# A minibinder against the loops of a blue copper domain

A phenylalanine wedged in sequence between an aspartate and a leucine marks this site, mixing charge with hydrophobic surface in a single loop. It belongs to the target, a blue (type 1) copper domain-containing protein from unclassified Acidobacteriota. The binder is a helical, 71-residue miniprotein.

Target sequence: MKVRITGPGAGCTPHDTLAEVMNFNGLFLAPLSRRRLLFGSLTIPLTLVGCGRKRTSSGQQIVDLFIESDGDFLAFRPDTLTCPSGALVRLTFHHAGQFLSALHNWVLVSPHQMEAVDKDVEKTDGIISKDDSRVIAAVPMCGKGETVMTQFTAPPPGDYPFFCSTPGHAVDMNGILHVTE

Starting binder: MSYPYNEEYVDEYFEIMEQLKEYFPELYEEFKRGNEKLKEKYPGSDYKYAYVFSDAEMDEIRELLEEAKAQ

Here is the predicted structure of the unmutated complex.
Amino acid sequence: MKVRITGPGAGCTPHDTLAEVMNFNGLFLAPLSRRRLLFGSLTIPLTLVGCGRKRTSSGQQIVDLFIESDGDFLAFRPDTLTCPSGALVRLTFHHAGQFLSALHNWVLVSPHQMEAVDKDVEKTDGIISKDDSRVIAAVPMCGKGETVMTQFTAPPPGDYPFFCSTPGHAVDMNGILHVTE
Amino acid sequence: MSYPYNEEYVDEYFEIMEQLKEYFPELYEEFKRGNEKLKEKYPGSDYKYAYVFSDAEMDEIRELLEEAKAQ
Repeated sequence: MKVRITGPGAGCTPHDTLAEVMNFNGLFLAPLSRRRLLFGSLTIPLTLVGCGRKRTSSGQQIVDLFIESDGDFLAFRPDTLTCPSGALVRLTFHHAGQFLSALHNWVLVSPHQMEAVDKDVEKTDGIISKDDSRVIAAVPMCGKGETVMTQFTAPPPGDYPFFCSTPGHAVDMNGILHVTE
Repeated sequence: MSYPYNEEYVDEYFEIMEQLKEYFPELYEEFKRGNEKLKEKYPGSDYKYAYVFSDAEMDEIRELLEEAKAQ
């Protein structure tokens, strides 16, 4: 599945800003003034304030993270991510390969479990079991040019390994999620 | 800390890189940059060009190069 993200986590995402305006019905108005405004005089949009903190309806912080393969080289870019504990993390992985057919994913596991999980999934050609309690989050396997996503609640503070579970890849294609207080 | 690598491909890695430089320069630059990053990650390593390919990658790269040379 390919998904294009227009801003790799830089500041406010375009989607959040547009969702805030949400005049979905009025696309025919490319506008008239950007707004609804023959519809009433309202204050100038606060969207000019820049990014507010994103939160769920229950008040949980939302953190958007982006990571990709390092082109066709077997590595992640970046190989370190950071988020606060307890946040809703929305993780996007992009397969940036152009020439080779290798599949990649992103698999986040409990501390010190990368080698054991990688070894166990060798028998399943890298396929992660949804019942593996050592796996905190994963994206589906994807091919070059594709983008995949997952969401998870950030675990307690600490360092958590992530890796590509395609057989043979974890040796070079791994990194650390640093979860802060 | 030692860098993990597959010794079987070390000599072939350099031969492949010279061919990639000629036929697939964009891929060459990616691998060159990636190997420089690995040297920074493992600064005590005795192996300066320690990125190695899996068997499947080696087969695919050999095929790409064979096709390009057959021009």

All structures and binding outcomes here are predictions, with no measured affinities behind them. Each mutant is made from the incumbent, the best binder so far, and compared with it.

## Helix 4 and its neighbours

The first mutant, R33H with E60I, is a far poorer predicted binder. In the starting design, Arg33 on helix 2 forms a salt bridge with the target's Asp70, while Glu60 on helix 4 lies against the target's Leu100 and Ser101, hydrogen bonding to the serine's side chain and backbone. Histidine is short and mostly uncharged, and isoleucine has no polar group, so either could be responsible. The model finds no reliable placement for this mutant.

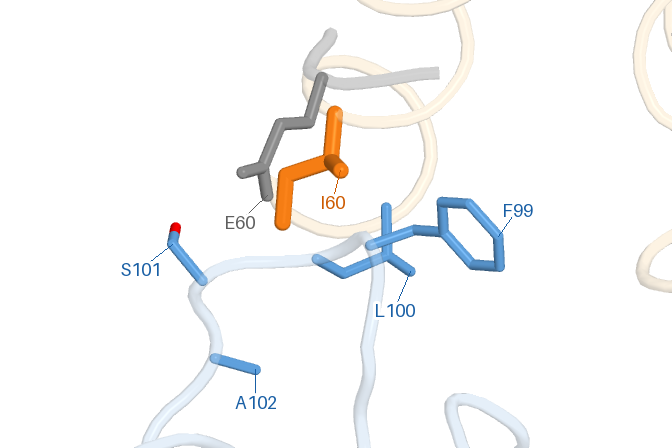
E60I, laid onto the incumbent's pose, near the target's Phe99, Leu100 and Ser101, with the old side chain gray, the new one orange and target residues blue. Throughout, dashed lines are the polar contacts of just the one model drawn; some don't hold up in repeat predictions, and the text doesn't count them.

With Y3L and L64S, the modelled interaction gets weaker. Tyr3, in the binder's N-terminal loop, hydrogen bonds to the target's Asp172, and Leu64 on helix 4 covers the target's Phe99. Neither replacement keeps a lasting contact. The binder shifts and its Phe24 also leaves Phe99, so both a polar link and hydrophobic packing are lost.

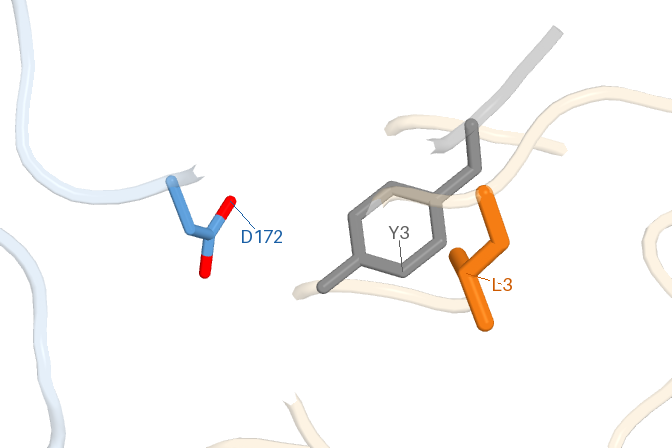
Y3L beside the target's Asp172.

Combining E30A, R33K and E60Y is predicted to be strongly deleterious. Alanine cannot make the hydrogen bond from Glu30 to the backbone of the target's Asp72. Lysine keeps Arg33's charge but not its broad guanidinium group, and tyrosine puts a ring where Glu60 meets the target's Ser101. No dependable complex forms in the model, leaving the blame undivided.

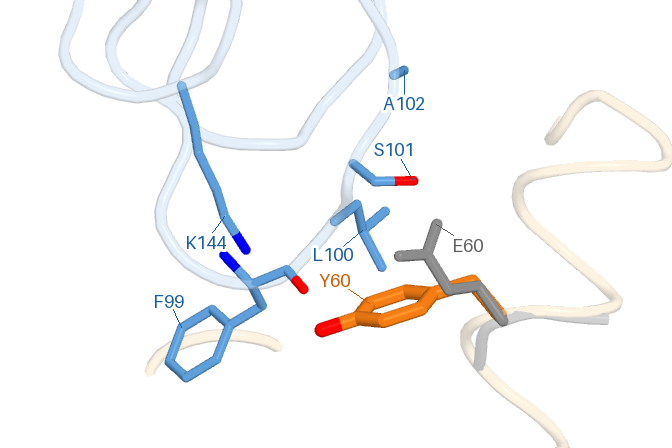
E60Y on the incumbent's pose, near the target's Leu100 and Ser101.

The modelled interface also deteriorates sharply with E30A, F31V and E60L, and the binder's position becomes uncertain. Besides removing the hydrogen-bonding groups at positions 30 and 60, this mutant shrinks Phe31, which rests on the target's Asp72 and Phe73. Leucine might seem a natural partner for the target's Leu100, but it cannot replace the bonds to Ser101.

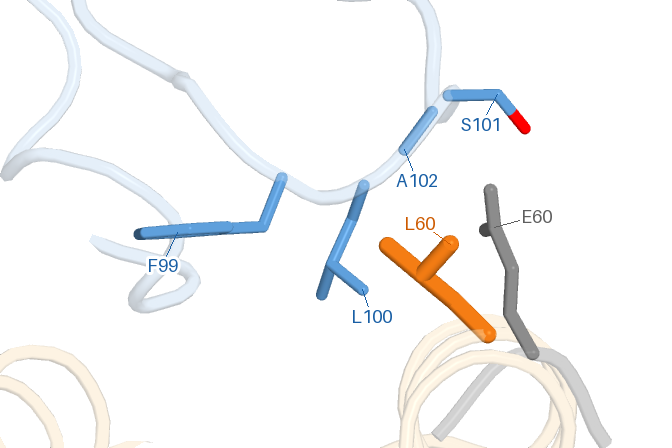
E60L on the incumbent's pose, near the target's Phe99, Leu100 and Ser101.

## Helix 2 at the Asp70–Phe73 loop

E30Y, F31M and G34M together are expected to reduce affinity greatly. The binder's Gly34 only grazes the target's Phe73, so methionine there, with tyrosine at position 30, may crowd the loop just as Phe31's ring is removed. Without a trustworthy pose, this remains an inference.

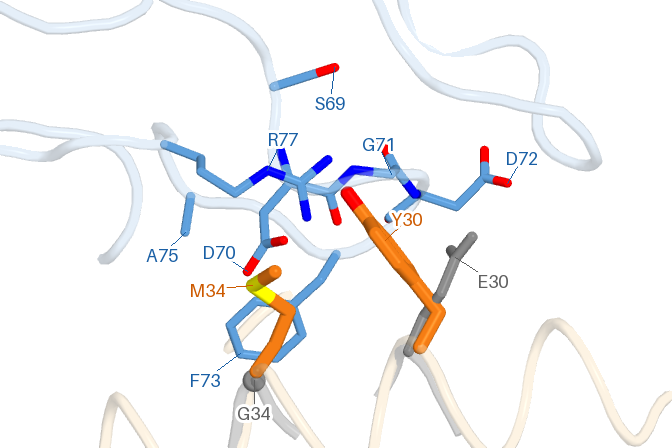
E30Y and G34M on the incumbent's pose, along the target's Asp70, Gly71, Asp72 and Phe73.

The pair E30D and V52S is predicted to be beneficial and becomes the incumbent. Asp30 keeps the bond to the target's Asp72 backbone and now nestles against its Gly71, though the two aspartates remain close despite their like charges. In a binder loop, Val52 scarcely reaches the target's Asp172, whereas Ser52 hydrogen bonds to it. The binder's Arg33 also gains a bond to the Asp70 backbone. A closer fit and the new hydroxyl could both contribute.

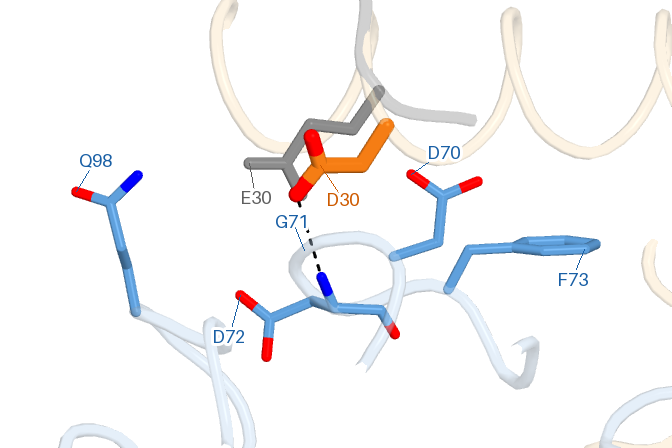
E30D beside the target's Gly71, Asp72 and Phe73.

P4Y with D30W gives a much poorer predicted binder. Pro4 sits against the target's Val171, which tyrosine merely brushes. Trp30 contacts the target's Asp70 and Gly71 and hydrogen bonds to its Gln98, but gives up the Asp72 backbone. The binder moves, bringing Ser52 onto Val171 while breaking the bonds from Tyr3 to Asp172 and from Arg33 to the Asp70 backbone. A large ring can apparently find contacts at the expense of those around it.

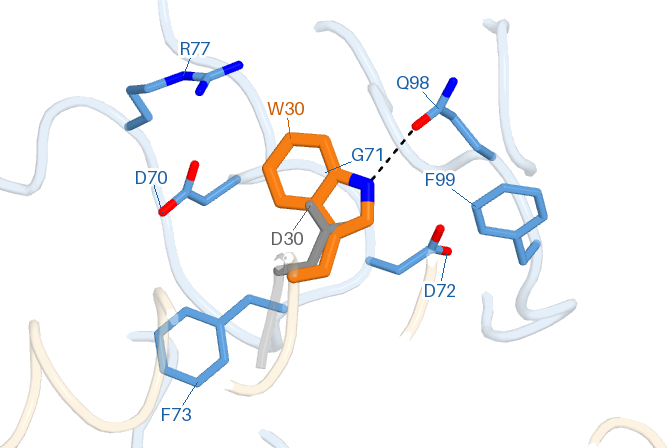
D30W near the target's Asp70, Gly71 and Gln98, with the old binder laid onto the new pose.

## Around the target's Phe73 and Phe99

N35D and S45D are predicted to be neutral, and the incumbent stays. Asn35 lies at the fringe of the target's Phe73, Ser45 has no stable partner, and neither aspartate engages the target. Elsewhere, the binder's Tyr51 meets Phe73, while its Ser52, Phe53 and Glu57 lose contacts with Asp172, Leu74 and His169, respectively. These contacts do not explain why the outcome is unchanged.

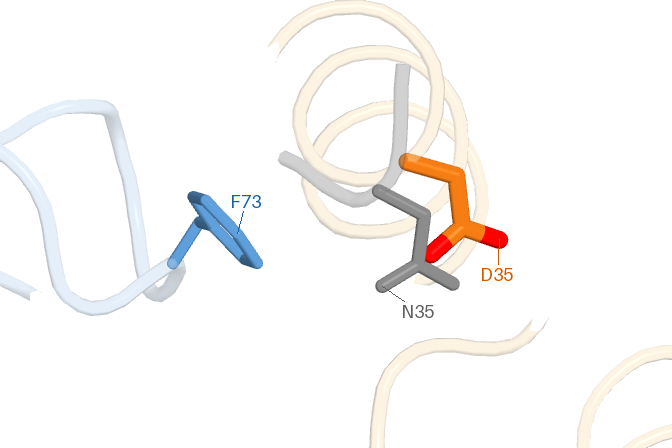
N35D near the target's Phe73.

The modelled interaction gets far weaker with F31D and K41D, and no convincing pose remains. Phe31's ring against the target's Phe73 gives way to a carboxylate, which is costly to bury. Lys41 only skims the target's Asn174, but reversing its charge may also be unwelcome near an acidic surface.

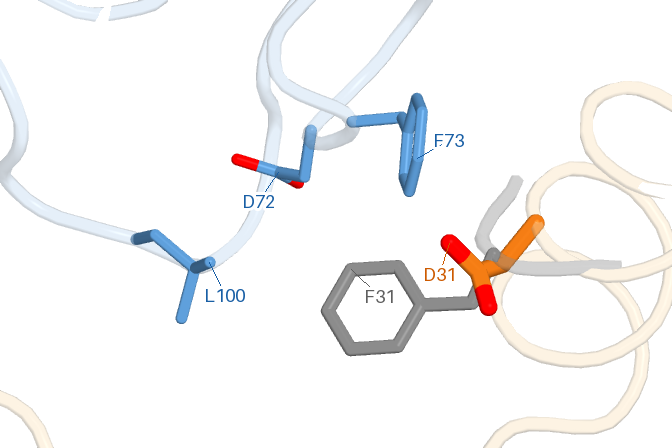
F31D on the incumbent's pose, near the target's Asp72, Phe73 and Leu100.

F24I with R33H is expected to reduce affinity severely. Phe24, in the loop before helix 2, contacts the target's Phe99, and isoleucine at least stays hydrophobic. Histidine seems less able to replace Arg33, which reaches both the carboxylate and backbone of the target's Asp70. The model cannot place this mutant with confidence.

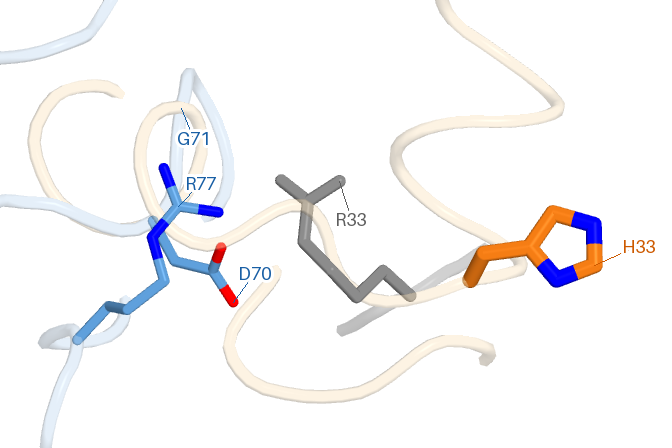
R33H on the incumbent's pose, near the target's Asp70, Gly71 and Arg77.

For E26M, F31W and S52W, the predicted effect is strongly deleterious. Glu26 lies on the target's Phe99 and hydrogen bonds to its Gln98, a bond methionine is ill suited to keep. The tryptophans enlarge Phe31 at the target's Phe73 and replace the small Ser52 at its Asp172. Crowding is plausible, though the pose is too uncertain to show it.

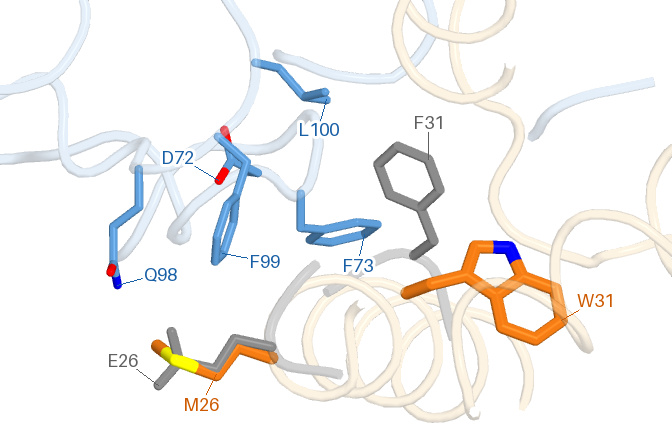
E26M and F31W near the target's Asp72, Phe73, Gln98 and Phe99.

L27Y plus E60N makes the modelled interface deteriorate badly, again with no settled pose. Leu27 spans the target's Asp72 and Phe99, where tyrosine may be too bulky. Asparagine can hydrogen bond, but is shorter than Glu60 and uncharged, so polarity alone may not be enough at the target's Ser101.

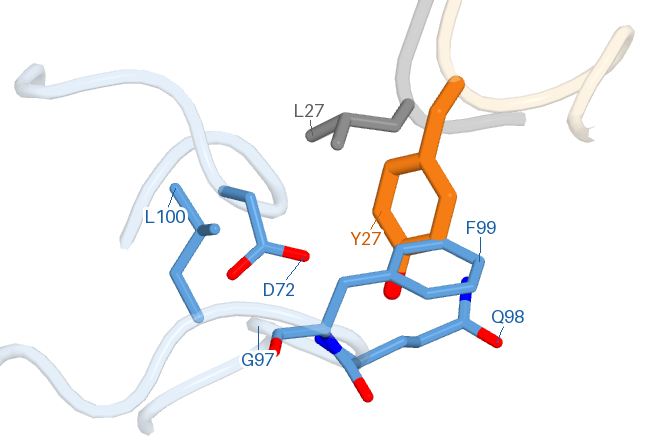
L27Y on the incumbent's pose, near the target's Asp72, Gln98 and Phe99.

## The N terminus and the acidic edge

Y3R, F24I and Y49A yield a better predicted binder, and all are carried forward. Arg3 replaces tyrosine's hydrogen bond to the target's Asp172 with a salt bridge. Ile24 keeps contact with the target's Phe99, and the binder's Leu64 settles back onto that ring. Position 49, on helix 3, has no persistent target contact before or after. The charge pair is an appealing explanation, though it is not isolated. That Ile24 is tolerated here points to R33H as the likelier problem in their earlier pairing.

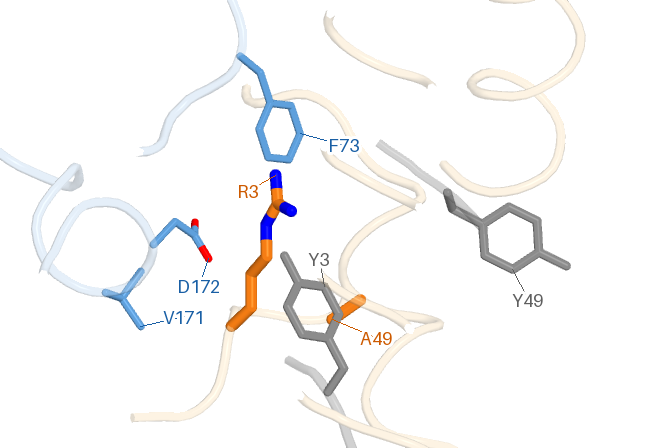
Y3R and Y49A with the target's Phe73, Val171 and Asp172, the old binder laid onto the new pose.

K37A with K41R leaves the modelled interaction about as strong, and is not kept. Alanine surrenders Lys37's salt bridge to the target's Asp70. Lys41 hardly reaches the target's Asp79, whereas arginine forms a salt bridge with it and hydrogen bonds to the target's Asn174. The gain and loss may cancel.

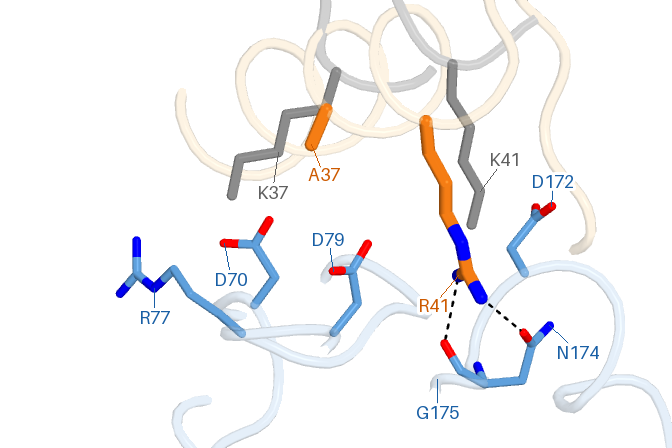
K37A and K41R near the target's Asp70, Asp79 and Asn174.

P4E and E7K are expected to enhance affinity, giving a new incumbent. Pro4 by now only grazes the target's Val171, and neither Glu4 nor position 7 on helix 1, before or after, holds a target contact. Elsewhere, the binder's Arg3 gains packing against Val171 and its Lys37 bonds to the target's Phe76 backbone. Direct contacts do not explain the gain, which may come from a repositioned N terminus.

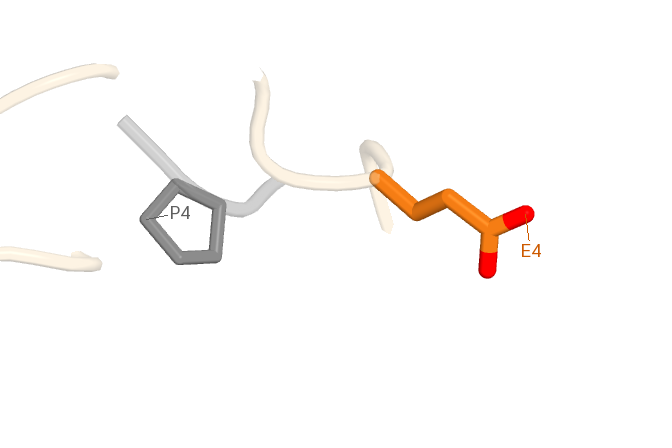
P4E, with the old binder laid onto the new pose and no target residue close enough to draw.

## Opposite the target's Asp70

With I24V, R33K and S52A, the modelled interface deteriorates. Val24 still meets the target's Phe99 and Ala52 its Phe73, but alanine cannot bond to Asp172. Lys33 keeps none of arginine's hold on the target's Asp70. The binder's Arg3 leaves Val171 and its Lys37 leaves the Phe76 backbone. New contacts, from the binder's Lys41 to Val171 and Asp172 and from its Phe31 to Asp72, apparently fail to compensate.

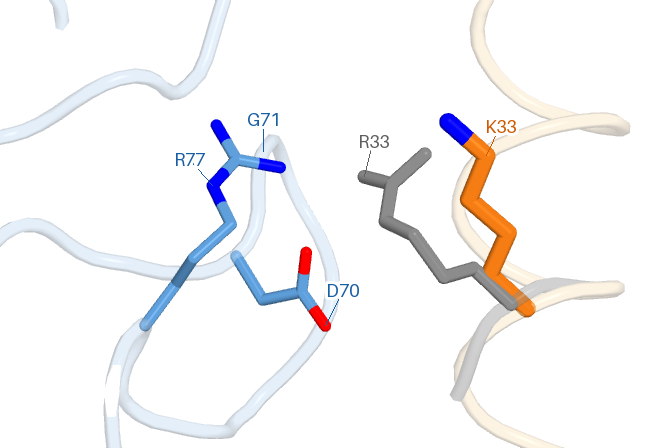
R33K near the target's Asp70, Gly71 and Arg77.

Predicted affinity is essentially unchanged by D30S and S52T, so the incumbent stands. Ser30 removes the like-charge pairing with the target's Asp72 and bonds to the backbone of its Asp70, Asp72 and Phe73. Thr52 lies against the target's Phe73 and Leu74 but lacks serine's bond to Asp172. The binder's Arg3 also loses its salt bridge and its Val171 contact, and Arg33 its backbone bond, perhaps offsetting the gains.

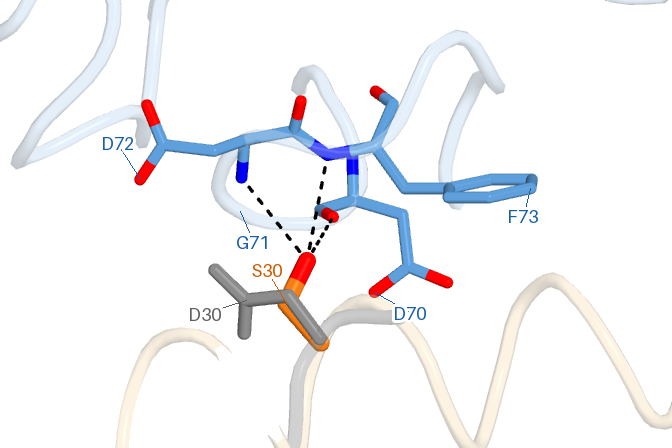
D30S along the target's Asp70, Gly71, Asp72 and Phe73.

E26S with R33K is predicted to be deleterious. Ser26 barely reaches the target's Phe99, on which Glu26 rests. Lys33 again loses the target's Asp70 while staying near its positively charged Arg77, and the binder's Lys37 loses the Phe76 backbone. The repeated loss suggests that arginine's reach and shape matter beyond its charge, although R33K is never tested alone.

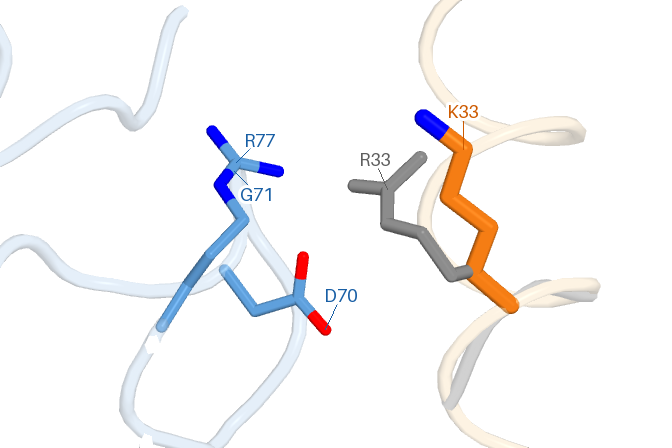
R33K beside the target's Asp70, Gly71 and Arg77.

## What this target wants

The best design carries Y3R, P4E, E7K, F24I, E30D, Y49A and V52S. It is a far better predicted binder than the start, with a confidently modelled interface.

Final binder: MSREYNKEYVDEYFEIMEQLKEYIPELYEDFKRGNEKLKEKYPGSDYKAAYSFSDAEMDEIRELLEEAKAQ

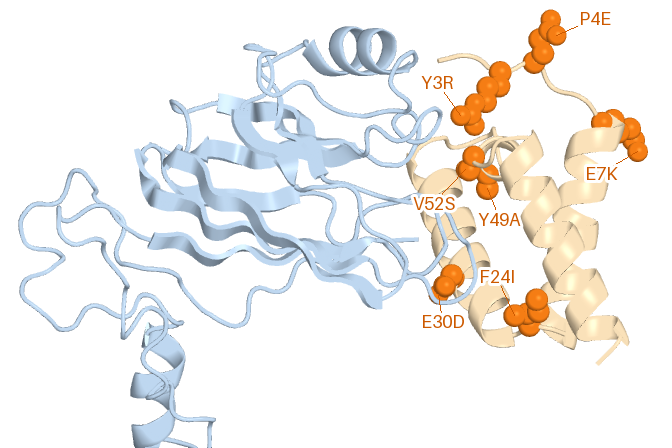
The final complex, with the target pale blue, the binder pale orange and side chains that differ from the start as orange spheres.

The predictions favor hydrophobic cover for the target's two phenylalanines: binder residues Ile24, Leu27 and Leu64 on Phe99, and Phe31, Leu38 and Phe53 on Phe73, with Ile61 on the target's Leu100. Around these, they favor arginine at binder positions 3 and 33, facing the target's Asp172 and Asp70, and a basic residue at 37 or 41 toward its Asp79. Small hydrogen-bonding side chains suit position 30, at the Asp72 backbone, and position 52, at Asp172. Glutamate is favored at position 60, against the target's Ser101.

The predictions disfavor large rings at positions 27, 30 and 52, and every tested replacement of Phe31, Arg33 or Glu60. Because the mutations always come in groups, these are recurring or suggestive patterns rather than isolated effects.